User: The target is the RNA-binding protein KhpA from Bacillota.

Target sequence: MLELIKFVVGTFADDPDAAEYEVTENGNAVTVKITLPESDMGKVIGRQGKIAKALRTIVRAGGLKENKKYNIEIAERGEKV

Starting antibody Fv, with VH and VL each numbered sequentially: VH: QVQLKESGPDLVQPSQTLSLTCTVSGFSMKYIGFHWVRQPPGKGLEWVGTLQFEGDTYYNSALKSRLSISRDTSKNQVFLKLSSLETEDTAMYYCTRALSRGDPSSPLGYWGQGTSVTVSS VL: DIQMTQTTSSLSASLGDRVTFSCRASQDIDDELNWYQQKPDGTVKLLIFYAYNLASGVPSRFSGSGSGTDYSLTIANLEQEDFATYFCQQSYDNVWTFGSGTKLEIK

Reply: Every structure and outcome here is a computational prediction, not a laboratory measurement.

User: The first trial is VH D56H. What does it do?

Reply: VH D56, in CDR-H2, hydrogen bonds to target Q48. Predicted binding is essentially unchanged, so the starting design remains the template. Histidine finds no steady partner, which suggests the bond is dispensable, though contacts elsewhere also change.

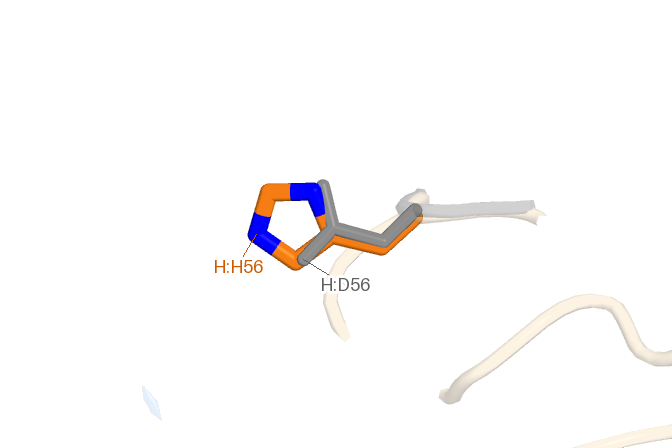
VH D56H with the old binder laid onto the new pose, old side chain gray and new orange; target residues, blue in other close-ups, are too distant to appear. Throughout, dashed lines are the polar contacts of just the one model drawn; only those that persist from model to model count as bonds in the text.

User: What about VH D103L, in CDR-H3?

Reply: VH D103 rests against target R56. The mutation is predicted to strengthen binding and enters the template. Leucine nestles against target A52, K53 and I72, where a helix meets a strand. Target K53 loses its polar links to VH S105 and VL E32, but covering this largely nonpolar patch probably outweighs that.

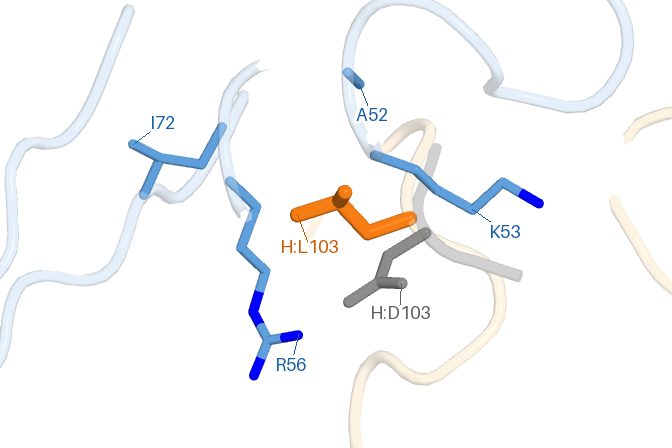
VH D103L with target A52, K53, R56 and I72.

User: How does VH L99K fare in the same loop?

Reply: VH L99 lies against target E73. Lysine is predicted to stabilize the complex, so the template now carries VH L99K+D103L. It keeps the packing and adds a salt bridge to E73, likely helping because its long chain ends in a charge that complements the acid.

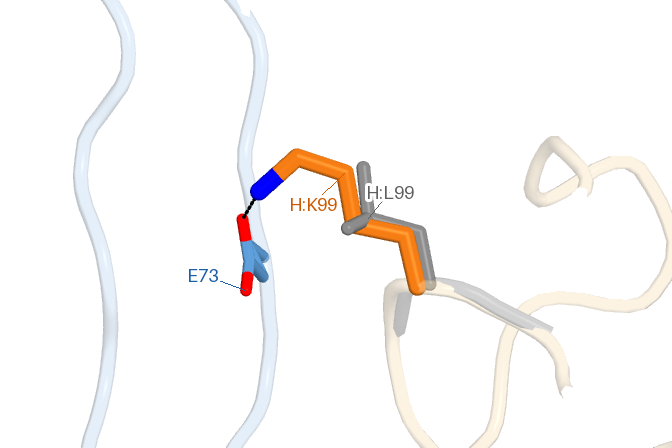
VH L99K beside target E73.

User: What happens with VH S100I+G102T?

Reply: VH S100 contacts target E73 and hydrogen bonds to the I74 backbone, while VH G102 grazes target I45, G49 and A52. The pair is predicted to weaken binding sharply, and the template stands. The pose shifts, with threonine against target I45 and isoleucine only brushing I72 and E73. The lost hydrogen bond, the added bulk or both could be responsible.

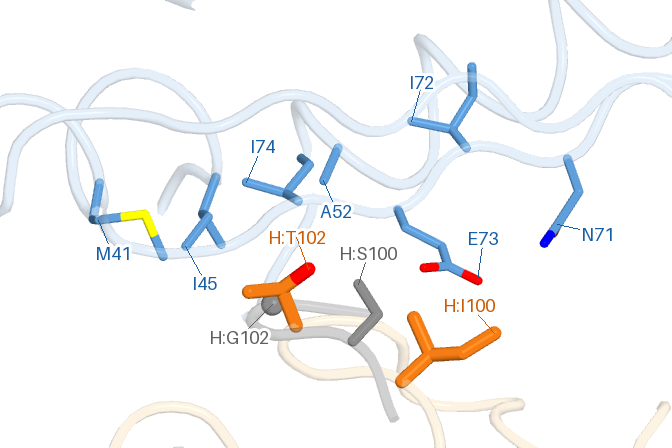
VH S100I+G102T among target residues including I45, A52, E73 and I74.

User: And VH K30T, in CDR-H1?

Reply: VH K30 forms a salt bridge with target E38. The variant is predicted to bind about as well as the template, which keeps lysine. Threonine hydrogen bonds to target E76 instead, so one polar contact may offset the other.

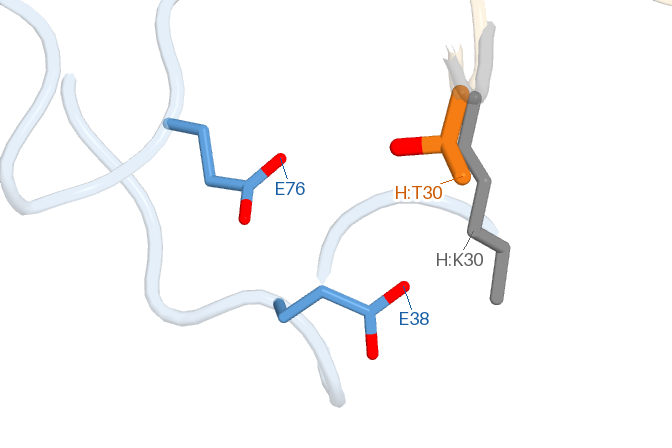
VH K30T with target E38 and E76.

User: What comes of VH R101E+L103P?

Reply: VH R101 lies across target M41, I74, A75 and E76, pairs its backbone with that of I74, and forms salt bridges with E76 and E79. VH L103 covers target A52, K53 and I72. Together the mutations are predicted to destabilize the complex greatly, and neither is kept. In a shifted pose, glutamate touches target M41 and sits near the like charge of E76, while proline retains only target A52. Repulsion and lost packing are both plausible causes.

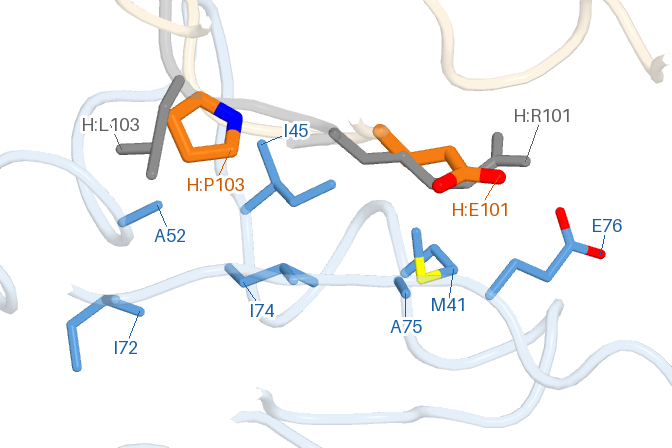
VH R101E+L103P with target residues including M41, A52, I72 and E76.

User: How about VH R101G + VL Y50F?

Reply: VH R101 spans the target from M41 to the acidic E76 and E79, and VL Y50, in CDR-L2, leans on target R56 and N71. This variant is predicted to bind far more weakly and is set aside. Glycine keeps only the backbone bond to target I74, and phenylalanine only the contact with target N71. Removing the arginine side chain looks like the larger loss, but the trial cannot separate the two.

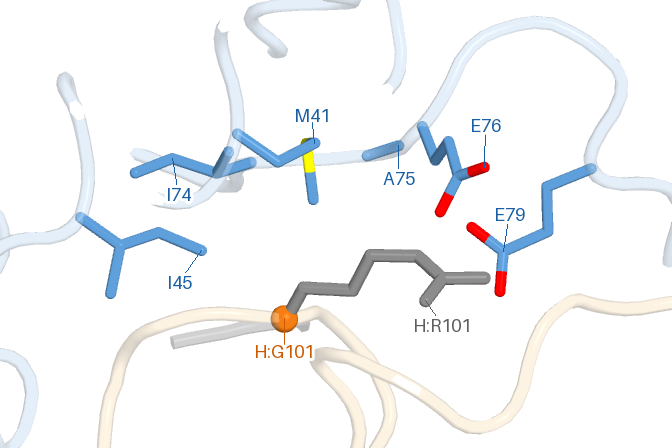
VH R101G with target M41, I45, I74, A75, E76 and E79.

User: What does VH G102Q do?

Reply: VH G102 makes only glancing contact with target I45, G49 and A52. Glutamine is predicted to diminish binding severely, so the template keeps glycine. No reliable pose emerges, leaving no contacts to explain the result.

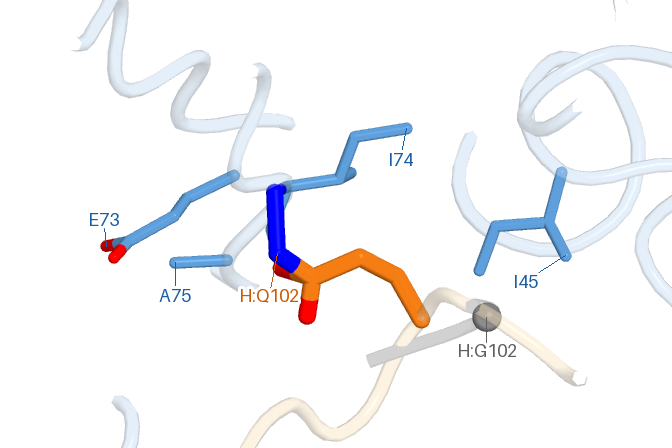
VH G102Q with target I45, E73, I74 and A75.

User: And a nonpolar residue there, VH G102I?

Reply: The same glycine skims target I45, G49 and A52. Isoleucine too is predicted to weaken binding greatly and is dropped. Its placement is again uncertain. Since polar and nonpolar replacements both fare badly, the loop may have no room for a side chain here, or may need a backbone shape that glycine adopts easily.

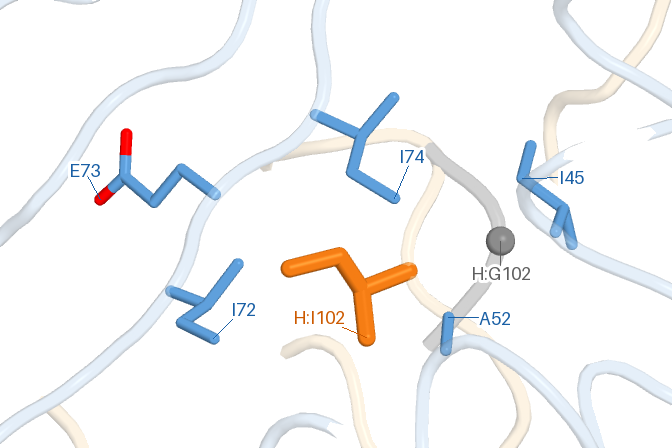
VH G102I with target I45, A52, I72, E73 and I74.

User: What is the effect of VH F53N + VL Y50W?

Reply: VH F53, in CDR-H2, presses on target I45 and Q48, and VL Y50 on target R56 and N71. The combination is predicted to diminish binding, leaving the template as it is. Tryptophan keeps both of tyrosine's partners, whereas asparagine hardly reaches the target, and VH E54 stops packing against target Q48. Losing the phenyl ring is the likelier cause, though neither mutation is tested alone.

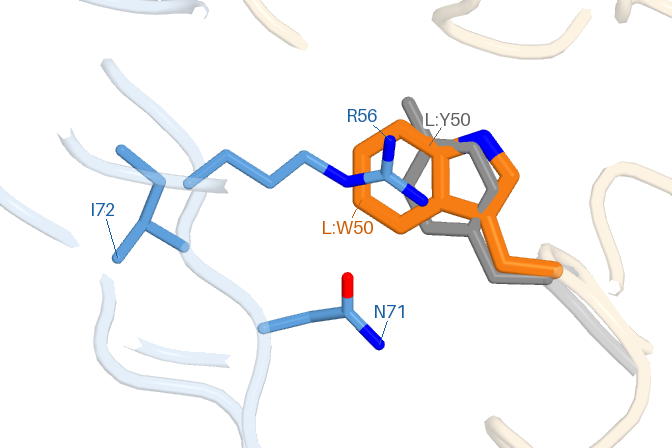
VL Y50W with target R56, N71 and I72.

User: How does VH S28T turn out?

Reply: VH S28, in CDR-H1, just brushes target E76. Predicted binding holds level, and serine stays. Threonine gains a hydrogen bond to E76, which may be worth little more than the bonds to water it replaces.

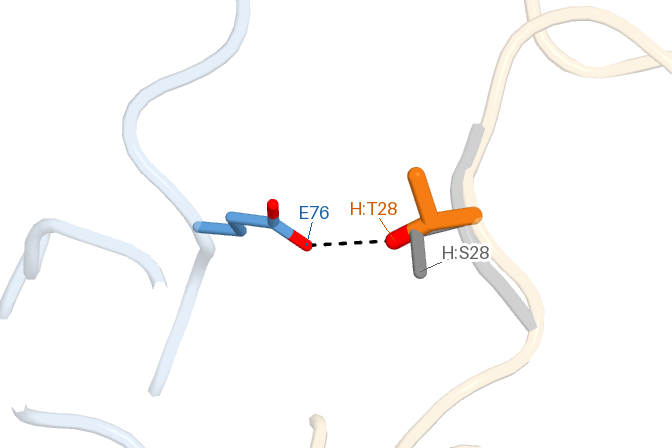
VH S28T beside target E76.

User: What about VH L103Y?

Reply: VH L103 sits on target A52, K53 and I72. Tyrosine is predicted to destabilize the complex markedly and is not adopted. It touches target K53 and R56 and hydrogen bonds to R56, but leaves A52 and I72. VH S100 and R101 also lose packing along the target strand, so the larger ring probably unseats the loop.

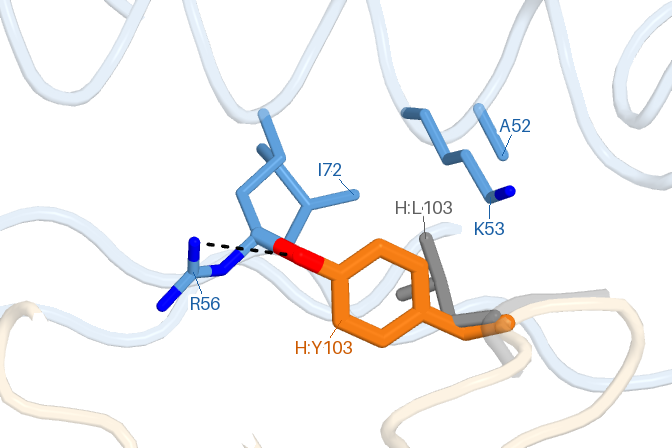
VH L103Y with target A52, K53, R56 and I72.

User: And VH Y31F?

Reply: VH Y31, in CDR-H1, covers target M41, G42 and I45. No appreciable change in binding is predicted, so the template retains tyrosine. Phenylalanine covers the same residues, suggesting that the ring does the work on this nonpolar helix face and the hydroxyl adds little.

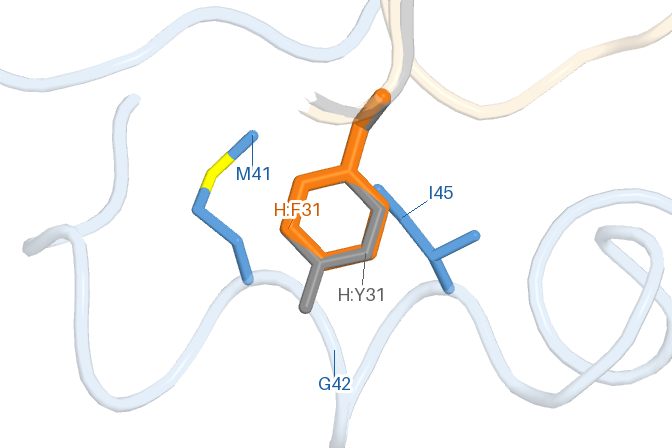
VH Y31F with target M41, G42 and I45.

User: What happens with VH R101Y + VL N53S?

Reply: VH R101 contacts target M41 and I74 through E76, with salt bridges to E76 and E79. VL N53, in CDR-L2, hydrogen bonds to target T31. The pair is predicted to boost binding, and both mutations join the template. Tyrosine preserves the packing and the backbone bond to target I74, trading the salt bridges for packing and a hydrogen bond with E79. Serine bonds to target N71, and VH V2 and F27 now touch target E79. Broader packing may more than repay the lost charge, but neither mutation can take sole credit.

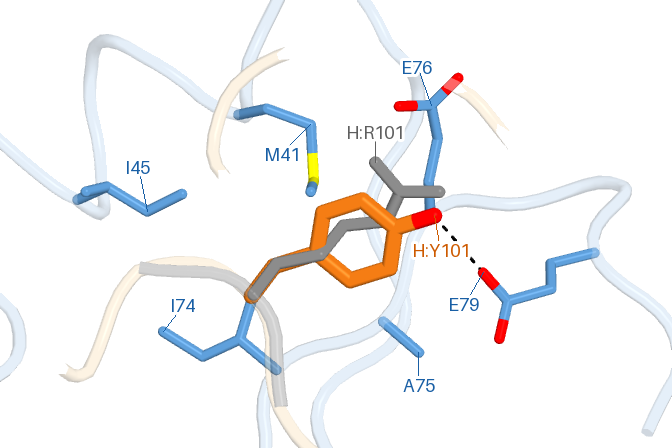
VH R101Y with target M41, I45, I74, A75, E76 and E79.

User: What does VH L103N do to this template?

Reply: VH L103 now touches target A52, K53, R56 and I72. With asparagine the Fv is predicted to bind much more weakly, so leucine remains. Only the R56 contact survives, and VH P104 loses target K53. Asparagine is close to leucine in size, which points to nonpolar character as what this patch favors.

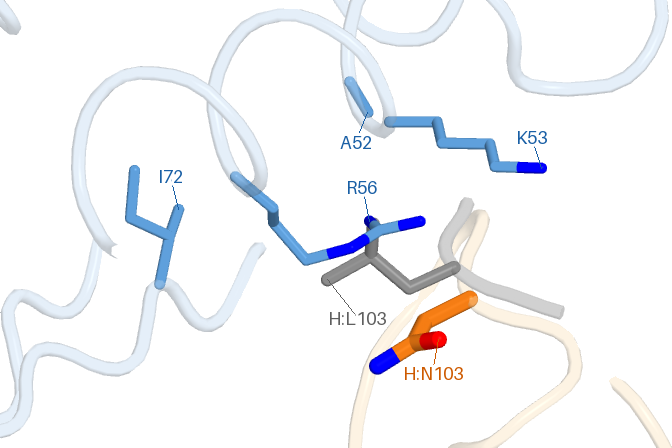
VH L103N with target A52, K53, R56 and I72.

User: How does VH S100N + VL Y52M fare?

Reply: VH S100 touches target E73 and bonds to the I74 backbone, while VL Y52 rests on target K69. These mutations are predicted to weaken binding substantially, and the template is unchanged. Asparagine keeps target E73 but loses the hydrogen bond, and methionine reaches target N28 and A29 as well as K69. VH Y101 and L103 lose target E76 and I72, respectively. A small hydroxyl at VH 100 may help seat the loop, although serine is never replaced on its own.

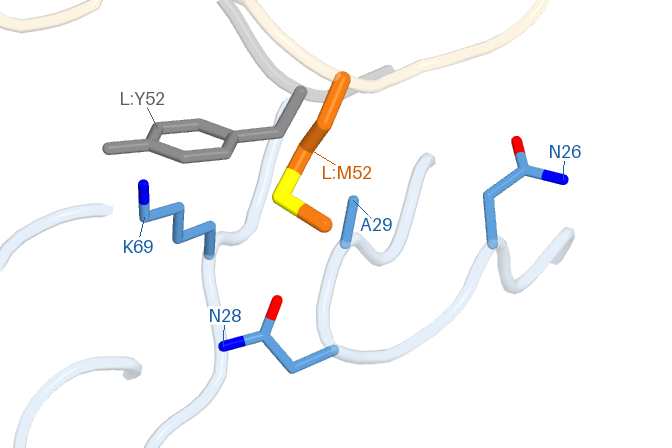
VL Y52M with target N26, N28, A29 and K69.

User: And VH E54D, in CDR-H2?

Reply: VH E54 lies against target R47 and Q48, hydrogen bonding to both the backbone and side chain of Q48. Binding is predicted to stay about the same, and glutamate is retained. The shorter aspartate keeps only packing with Q48. The lost bonds may matter little, or a new salt bridge from VL E32 to target R60 may compensate.

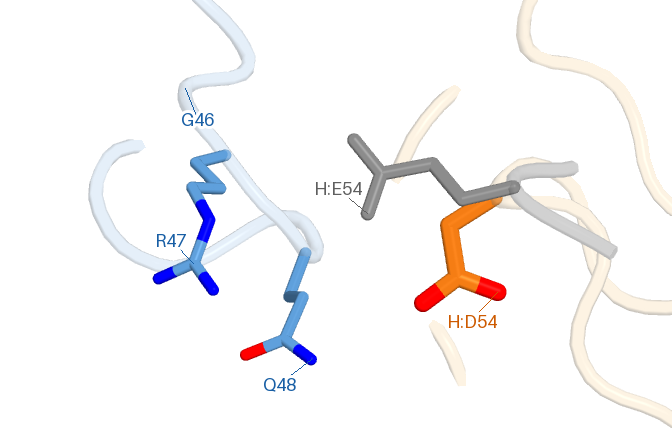
VH E54D with target G46, R47 and Q48.

User: Which design is best overall?

Reply: The template carrying VH L99K+R101Y+D103L and VL N53S is predicted to bind far more tightly than the starting Fv, with a confidently modelled interface.

Its sequence: VH: QVQLKESGPDLVQPSQTLSLTCTVSGFSMKYIGFHWVRQPPGKGLEWVGTLQFEGDTYYNSALKSRLSISRDTSKNQVFLKLSSLETEDTAMYYCTRAKSYGLPSSPLGYWGQGTSVTVSS VL: DIQMTQTTSSLSASLGDRVTFSCRASQDIDDELNWYQQKPDGTVKLLIFYAYSLASGVPSRFSGSGSGTDYSLTIANLEQEDFATYFCQQSYDNVWTFGSGTKLEIK

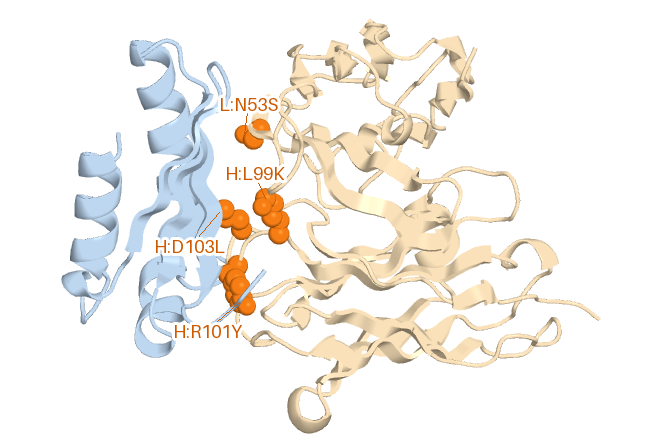
The whole final complex, with KhpA pale blue, the Fv pale orange and the side chains that differ from the start as orange spheres.

User: What does this target want from a binder?

Reply: The predictions favor a CDR-H3 fitted closely along the target strand from I72 to E76. The clearest preferences, each from single mutations, are lysine at VH 99 opposite target E73, glycine at VH 102, and leucine at VH 103 on the patch around target A52 and I72. Paired mutations suggest, less firmly, serine at VH 100 to bond with the target I74 backbone, and a large residue such as tyrosine or arginine at VH 101 to reach target M41, E76 and E79.

Around that loop, the favored design sets aromatic rings at VH 31 and 53 against target I45, and the acidic VL D30, D31 and E32 against target R56 and R60, though those acids are never varied. VH 28, 30, 54 and 56 tolerate the mutations tried, with no predicted gain.

The predictions argue against added bulk at VH 102 and against a small polar residue or tyrosine at VH 103. More tentatively, they disfavor an acid or glycine at VH 101, a larger residue at VH 100, and loss of the ring at VH 53.